The only histidine in the binding site sat just beyond a run of mostly nonpolar residues near the N-terminus of the target, a DUF3016 domain-containing protein from Pseudoalteromonadaceae. An 87-residue minibinder was edited against this site, each variant being made from the best design so far, the incumbent. All structures and effects on binding were computed, and none was measured.

Target sequence: MKIVKKMALAMVIALPAFAHAGEAKVKWHDFNDYRDVRPGNNSPKGAFHKNVAKSFEKHFNKLAEQLPDGYTFNVEVTELDLAGDVRFGTMNELRIIKPIYFPRIDLNYSITDKDGKVISEAKDVKLKDMGFMDRMKMGRDEAYYYDKRLISDWFEDELLPSLNLGE

Starting binder sequence: GDEEKSKKAIIELQKLANKMTDEKQLKARMIFRKYAKKLGVPDDNIRAGIKVLNNLFAGKAEEVLEKNAGQLPLNLVLKKIFEKVLQ

This is the structural model for those sequences.
Amino acid sequence: MKIVKKMALAMVIALPAFAHAGEAKVKWHDFNDYRDVRPGNNSPKGAFHKNVAKSFEKHFNKLAEQLPDGYTFNVEVTELDLAGDVRFGTMNELRIIKPIYFPRIDLNYSITDKDGKVISEAKDVKLKDMGFMDRMKMGRDEAYYYDKRLISDWFEDELLPSLNLGE
Amino acid sequence: GDEEKSKKAIIELQKLANKMTDEKQLKARMIFRKYAKKLGVPDDNIRAGIKVLNNLFAGKAEEVLEKNAGQLPLNLVLKKIFEKVLQ
């Protein structure tokens, strides 16, 4: 068991009122065409898809806050396979999380600067975390944790370091 | 006291932030996030720190002062990061 060092940084008491950072714009395909965004029998499909879109858009915007003000993270989600799988034929069709049901997200993206100039882009970015259950969850539990972590890892460890904004 | 030192540190941070290009601002955010993650800082607190940085880069030190005047350790960490990036 590893002992995690206690945080040395002071807590920020309140969030600023203004948005002074980049933002994300997300283009979705028809959710029925994605590999796995099924709700099971506890939620109407349309309401579930709307909630998934809202939740992931919030997450993409959270990541985009790391970009300079006026920049846009443009994302087209071309495939979505939520961690887990919904089992049919049971009384409770719940999403079951097992190592074989790893999260997958395919996307096209571009980052545009304050003038709308494309400064970074790629098509057919394929993200998956086949070892997603080999790591402990960190922080607070939230909806679509593994799927959001997959996006965050890629954005923060690969995309952001690859940017060269120039002078 | 600590509040007066924190206010002075925020003013100094604003002066440093005013010297930063978009590239340097991005680098400062990445250094802060990597450092905070290494220390095990919760994601919500890291995001709050990013918002402090964003206000400083927007020239809004006054909003930072009003909301964060007890956060001396954060201000000192940010000062070190800014000085490193501006080298």
């Amino acid at each position: 068991m590893k002992i995690v060092k206690k945080m040395a940084l002071a807590m920020v008491i309140a969030l600023p009122a203004f948005a002074h950072a980049g933002e994300a714009k997300v283009k979705w395909h028809d959710f029925n065409d994605y590999r796995d965004v099924r709700p099971g029998n506890n939620s109407p499909k349309g309401a579930f898809h709307k909630n998934v879109a809202k939740s992931f858009e919030k997450h993409f915007n959270k990541l985009a806050e790391q970009l300079p003000d006026g920049y846009t993270f443009n994302v087209e989600v071309t495939e979505l396979d939520l961690a887990g799988d919904v089992r049919f034929g049971t009384m409770n069709e719940l999403r079951i999380i097992k190592p074989i049901y790893f999260p997958r997200i395919d996307l096209n993206y571009s980052i545009t600067d304050k003038d709308g100039k494309v400064i970074s882009e790629a098509k057919d970015v394929k993200l998956k975390d086949m070892g997603f259950m080999d790591r402990m969850k960190m922080g607070r539990d939230e909806a679509y944790y593994y799927d959001k972590r997959l996006i965050s890892d890629w954005f923060e460890d690969e995309l952001l370091p690859s940017l060269n904004l120039g002078e | 006291g600590d509040e007066e030192k924190s206010k002075k540190a925020i003013i100094e941070l604003q002066k440093l932030a005013n010297k930063m290009t978009d590239e340097k601002q991005l680098k400062a955010r990445m250094i802060f996030r990597k450092y905070a993650k290494k220390l095990g800082v919760p994601d919500d607190n890291i995001r709050a720190g990013i918002k402090v940085l964003n206000n400083l880069f927007a020239g809004k030190a006054e909003e930072v002062l009003e909301k964060n005047a007890g956060q001396l350790p954060l201000n000192l960490v940010l000062k070190k990061i800014f000085e490193k990036v501006l080298q």

At the start, binder helix 2 lay against target Gln66, Pro68, Tyr71 and the C-terminal stretch from Glu156 onward. Helix 3 reached target Leu15, Lys62, Glu65 and the histidine, His20.

## Variant 1: R33Y and L39N

Given R33Y and L39N, predicted binding dropped sharply. In binder helix 2, Arg33 had formed a salt bridge with target Glu156 and a hydrogen bond to Gln66, whereas Leu39 only grazed target Lys5 and Lys6. The variant could not be placed reliably. Tyrosine cannot supply the positive charge, a plausible cause, although the edits were not separated.

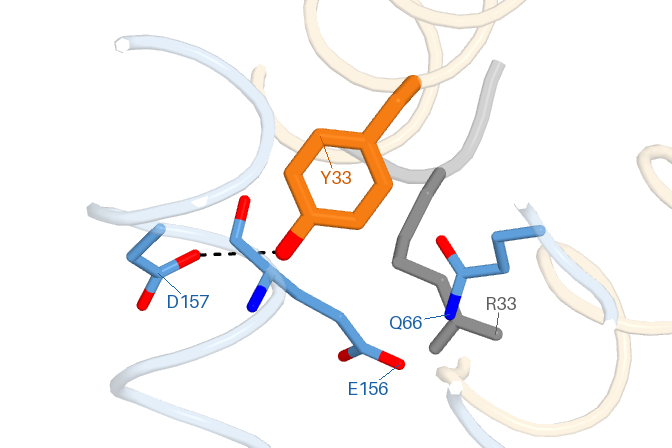
R33Y near target Gln66, Glu156 and Asp157, with the old side chain in gray, the new one in orange and target residues in blue. Only one of the repeated predictions is pictured each time, with dashes for its possible hydrogen bonds; the text goes by what most predictions agree on, which may be fewer bonds.

## Variant 2: N54E

With N54E, affinity was expected to decrease greatly. Asn54, in binder helix 3, had hydrogen-bonded to the backbone of target Glu65, and no dependable complex emerged without it. Glutamate lacks the amide's hydrogen-bond donor and would bring negative charge toward an acidic residue; either could explain the loss.

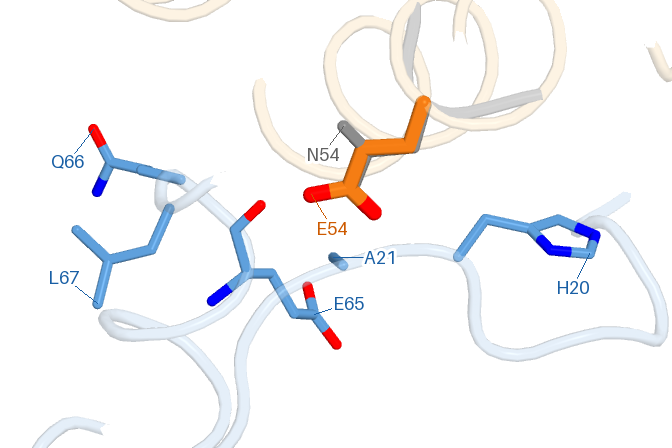
N54E, with the variant laid onto the earlier design's pose, near target His20, Glu65 and Gln66.

## Variant 3: K51L

Relative to the incumbent, K51L raised predicted affinity. Both side chains at this helix 3 position rested against target Leu15, but leucine probably suited that nonpolar neighbor better because it carries no charge to be stripped of water. Binder Asn45 and Leu74 also gained contacts with target Ala10 and Leu9, respectively. The edit was carried forward.

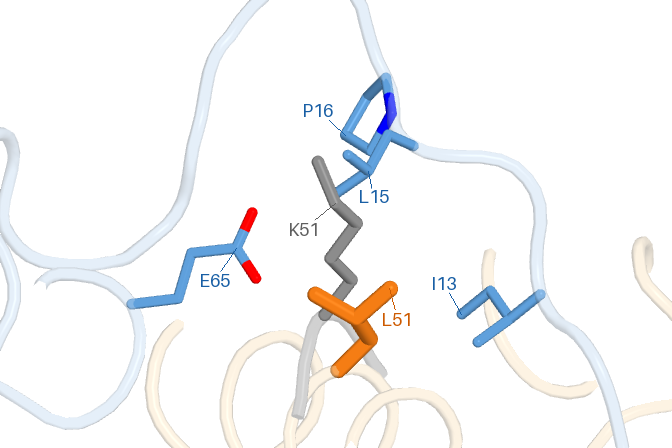
K51L among target Ile13, Leu15, Pro16 and Glu65.

## Variant 4: N54I and P73F

Modelled binding fell steeply with N54I and P73F. Binder Asn54 had bonded to the target backbone at Glu65, and Pro73, in helix 5, had touched target Ala8. The variant's position on the target was uncertain. Isoleucine's side chain cannot hydrogen-bond, consistent with a need for the amide, but the bulky phenylalanine may also have contributed.

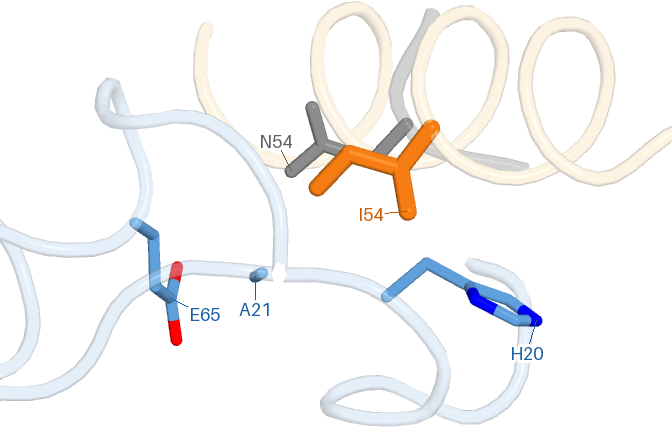
N54I beside target His20, Ala21 and Glu65.

## Variant 5: L53M and P73S

With L53M and P73S, affinity was predicted to increase. Binder position 53, in helix 3, made no lasting target contact before or after. Ser73 lay against target Met7 where proline had met Ala8. Binder Val77 also reached Met7, and binder Asn45 shifted from target Ala10 to Met11. Serine may have let helix 5 settle differently, though neither edit was tested alone. Both entered the incumbent.

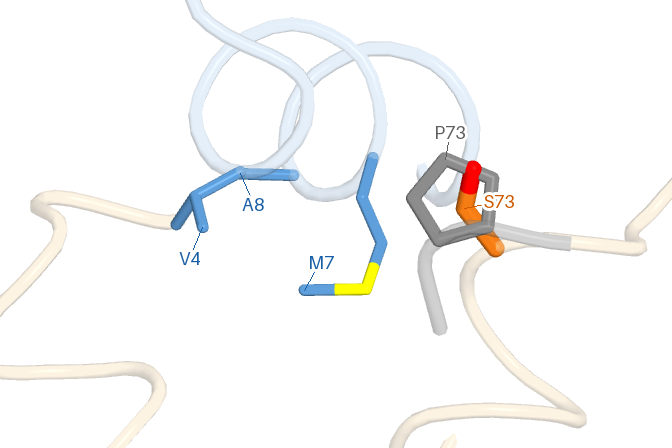
P73S with target Val4, Met7 and Ala8.

## Variant 6: M30K

Against the incumbent, M30K greatly lowered computed affinity. Met30, in binder helix 2, had nestled against target Leu160 and Pro161, whereas lysine scarcely reached Pro161. Binder Arg47 also came near the like charge of target Lys62, and binder Val77 lost target Met7. The Leu160 and Pro161 patch apparently required a nonpolar partner.

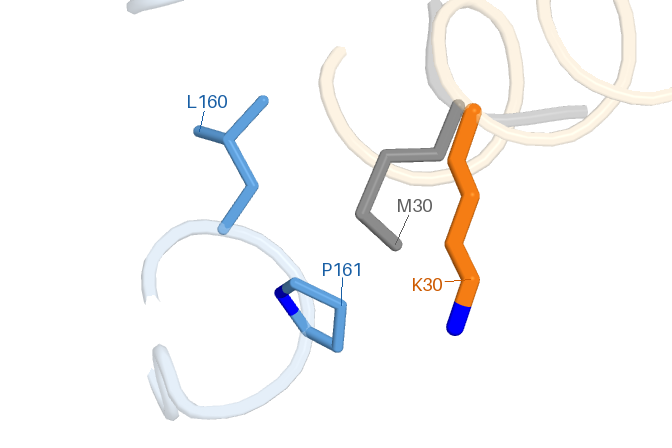
M30K facing target Leu160 and Pro161.

## Variant 7: D22P and L51F

Given D22P and L51F, predicted binding dropped heavily. Asp22, in binder helix 2, had touched target Pro68, hydrogen-bonded to Tyr71 and formed a salt bridge with Lys114, while binder Leu51 lay against target Glu65. No trustworthy arrangement was found for the variant. Proline could replace neither polar interaction, and phenylalanine may have been too large, so the cause remained ambiguous.

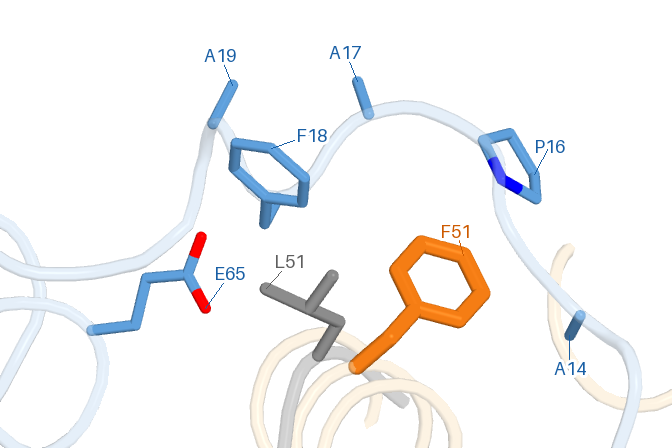
L51F near target Ala14, Pro16, Phe18 and Glu65.

## Variant 8: K15E and N55V

An increase in affinity was expected from K15E and N55V. In binder helix 3, Asn55 had only brushed target His20, whereas valine sat against both Pro16 and His20. That histidine also gained packing from binder Asn54 and a hydrogen bond from binder Glu63, although binder Val77 left target Met7. Position 15, in binder helix 1, had no steady contact in either form. The contacts suggested a role for valine's compact nonpolar surface without isolating it, and both edits were kept.

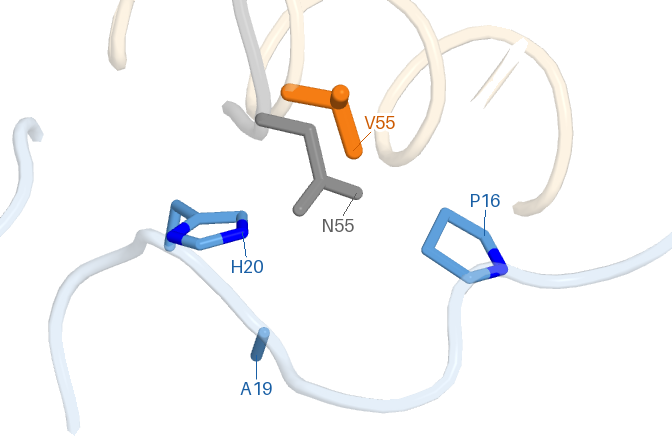
N55V beside target Pro16, Ala19 and His20.

## Variant 9: A48V and L74I

A48V and L74I kept predicted affinity near the incumbent's level. In binder helix 3, position 48 exchanged target Ile13 for Met11 and Leu15. In helix 5, position 74 went from skimming target Leu9 and Ile13 to resting on Met7 and Met11. Trading one set of nonpolar contacts for another seemingly offered no net benefit, and the incumbent stood.

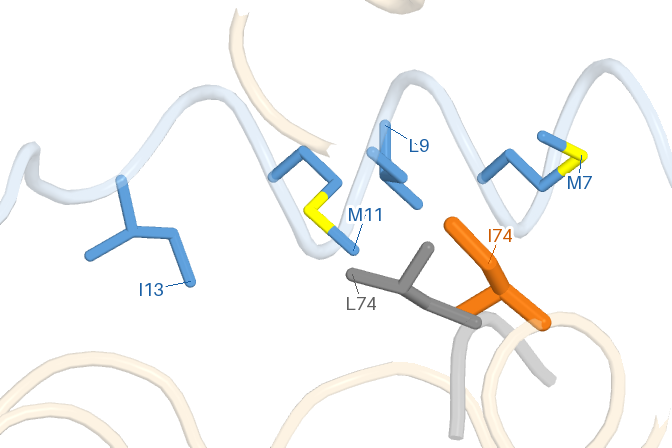
L74I among target Met7, Leu9, Met11 and Ile13.

## Variant 10: E23R and K67I

Modelled binding stayed about level with E23R and K67I. In binder helix 2, Glu23 had hydrogen-bonded to the backbone of target Gly166; arginine instead formed a salt bridge with target Glu167. Binder loop position 67 moved from target Ala14 to Pro16. The new charge pair may merely have replaced the lost bond. Neither edit was retained.

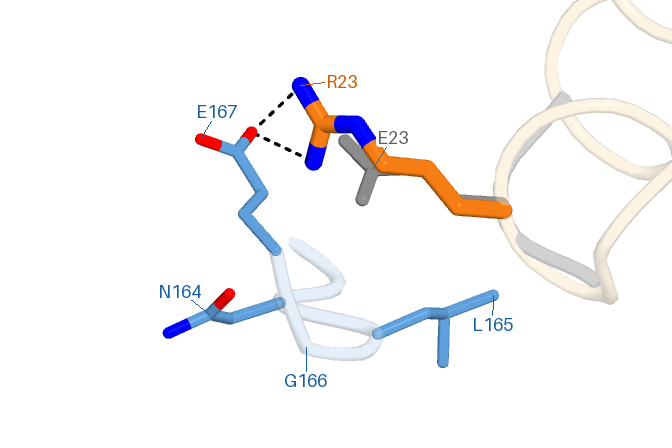
E23R near target Leu165, Gly166 and Glu167.

## Variant 11: N68L

With N68L, affinity was expected to remain much the same. Neither side chain at this binder loop position engaged the target steadily. Elsewhere, binder Glu23 traded target Gly166 for Leu165, and binder Val55 and Lys67 lost target Pro16 and Ala14, respectively, apparently at little cost. The edit was not adopted.

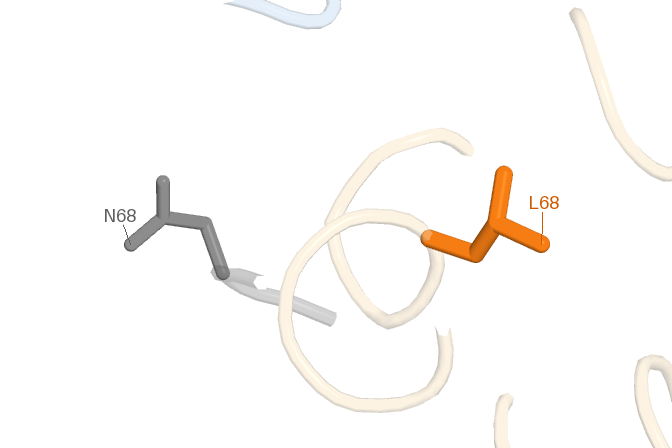
N68L, with the old binder laid onto the new pose and no target residue close enough to be drawn.

## Variant 12: R29F and I50T

Compared with the incumbent, R29F and I50T lowered predicted affinity severely. Arg29, in binder helix 2, had hydrogen-bonded to the backbone of target Gln66. Phenylalanine touched Gln66 and Pro68 but could not make that bond. Position 50, in helix 3, remained at the fringe of target Glu65 and Gln66. The added packing may have failed to repay the lost bond, or threonine may have disturbed the binder's own packing.

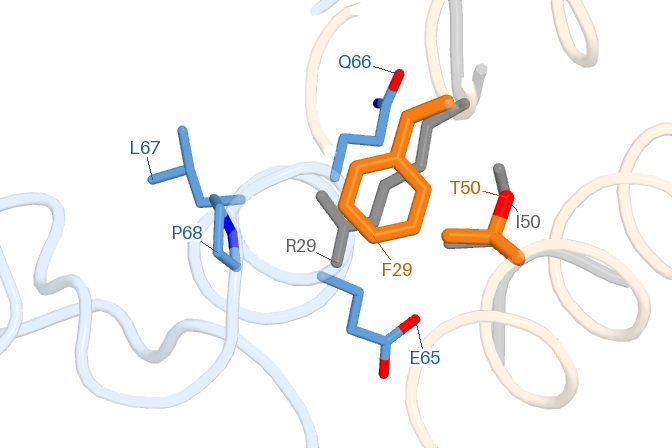
R29F and I50T with target Glu65, Gln66, Leu67 and Pro68.

## Variant 13: Y35F and K67T

Given Y35F and K67T, computed binding held roughly steady. Position 35, in binder helix 2, gave up a marginal contact with target Val4. In the loop, Thr67 only grazed target Ala14 and Leu15, where lysine had leaned on Ala14. Both positions appeared peripheral, and the incumbent was unchanged.

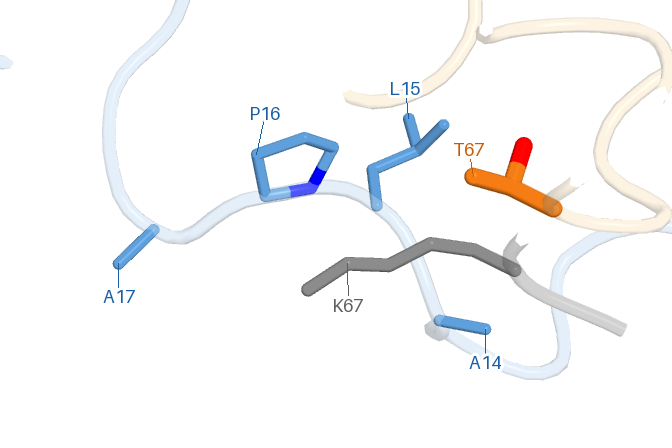
K67T beside target Ala14, Leu15, Pro16 and Ala17.

## Variant 14: L26R and L39V

A large decrease in affinity was predicted for L26R and L39V. In binder helix 2, Leu26 had fitted against target Leu163 and Leu165, while Leu39 hardly met target Val4 and Lys6. The variant had no well-defined binding mode. A charge among leucines was a likely liability, but both variants that altered Leu39 fared badly, so that position could also have mattered.

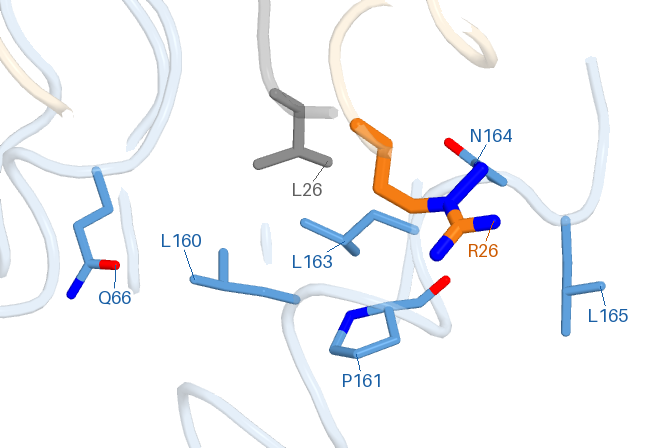
L26R among target Gln66, Leu160, Leu163 and Leu165.

## Variant 15: L51F and K67L

With the incumbent as the baseline, L51F and K67L greatly lowered modelled affinity. Binder Phe51 kept target Leu15 but exchanged Glu65 for Pro16, which binder Val55 no longer contacted. Leu67 lost lysine's contact with target Ala14. Because other replacements at position 67 had been tolerated, and both variants containing L51F fared poorly, the aromatic ring was the likelier cause, though it was never tested alone.

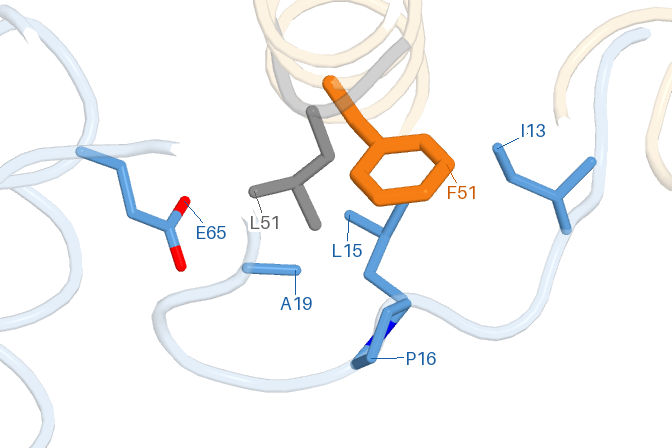
L51F near target Ile13, Leu15, Pro16 and Glu65.

## Variant 16: I50H

Predicted binding dropped sharply with I50H. Binder Ile50 had only skirted target Glu65 and Gln66, and histidine made fuller contact with Gln66. However, binder Glu23, Val55 and Lys67 lost their respective contacts with target Gly166, His20 and Ala14. Such scattered losses suggested that isoleucine helped hold the binder in a shape that fitted the site.

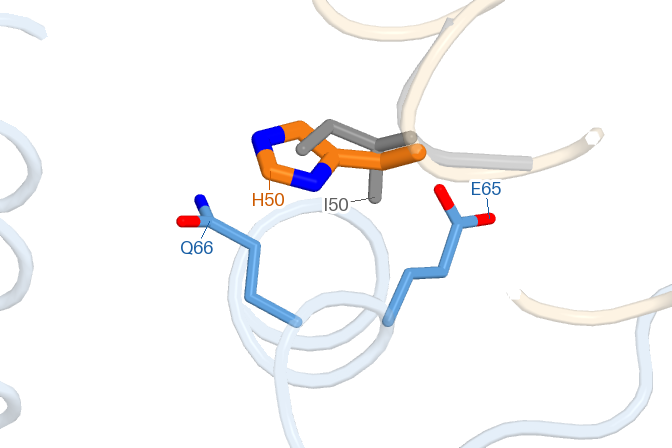
I50H beside target Glu65 and Gln66.

## Variant 17: E63D

With E63D, affinity was expected to change little. Glu63, in binder helix 4, had hydrogen-bonded to target His20, whereas the shorter aspartate made no steady contact. Binder Val55 also lost its packing against target Pro16 and His20. The contacts did not explain why these losses were tolerated. The incumbent kept glutamate.

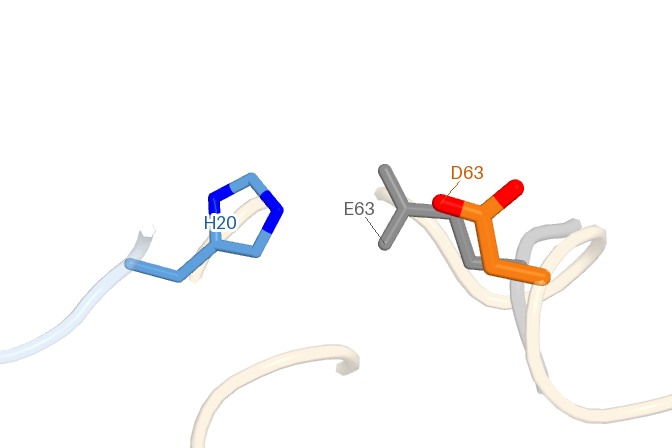
E63D near target His20.

## Variant 18: L51N and V55M

Relative to the incumbent, L51N and V55M lowered predicted affinity. Binder Leu51 had rested on target Leu15 and Glu65, and binder Val55 on target Pro16 and His20; their replacements made only glancing contacts in this region. The bond from binder Glu63 to target His20 also disappeared, although binder Lys60 reached that histidine. Polar asparagine and long methionine probably fitted this surface less well, but their shares of the loss were unresolved.

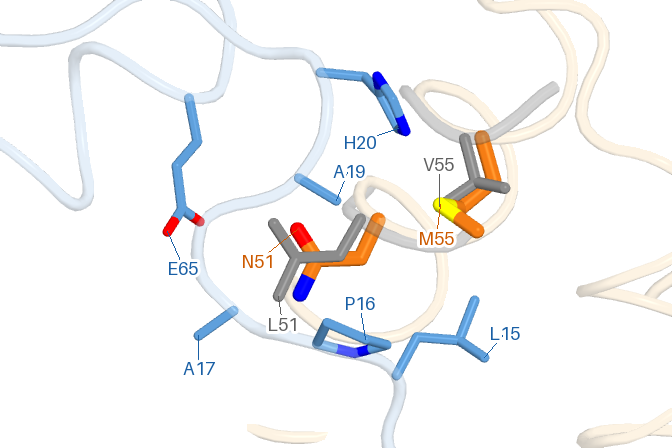
L51N and V55M with target Leu15, Pro16, His20 and Glu65.

## The resulting design and the target's preferences

The best design was variant 8, which carried K15E, K51L, L53M, N55V and P73S. It was predicted to bind far better than the starting design, with a confidently modelled interface.

Final binder sequence: GDEEKSKKAIIELQELANKMTDEKQLKARMIFRKYAKKLGVPDDNIRAGILVMNVLFAGKAEEVLEKNAGQLSLNLVLKKIFEKVLQ

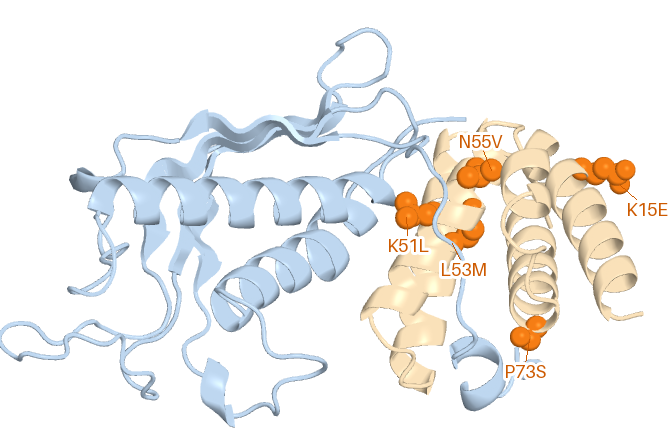
The whole final complex, with the target in pale blue, the binder in pale orange and the side chains that differ from the start as orange spheres.

On binder helix 2, the predictions favored nonpolar side chains at positions 26 and 30, facing target Leu160, Pro161, Leu163 and Leu165. Around them, they favored keeping the binder's polar anchors: Asp22 for target Tyr71 and Lys114, Arg29 for the target backbone at Gln66, and Arg33 for target Glu156. Of these positions only Met30 was tested alone, so support for the others came from paired edits.

On helix 3, the predictions favored asparagine at 54 for the target backbone at Glu65, isoleucine at 50, leucine at 51 against target Leu15, and valine at 55 against target Pro16 and His20. Serine at 73, which hydrogen-bonded to the backbone of target Ala8 in the final model, accompanied a gain but, like Val55, was never isolated. Binder positions 23, 35, 48, 63, 67, 68 and 74 tolerated the replacements tried without benefit. The changes to avoid, as predicted, were charges against the nonpolar patches, loss of the polar anchors, histidine at 50, and probably polar or aromatic residues at 51.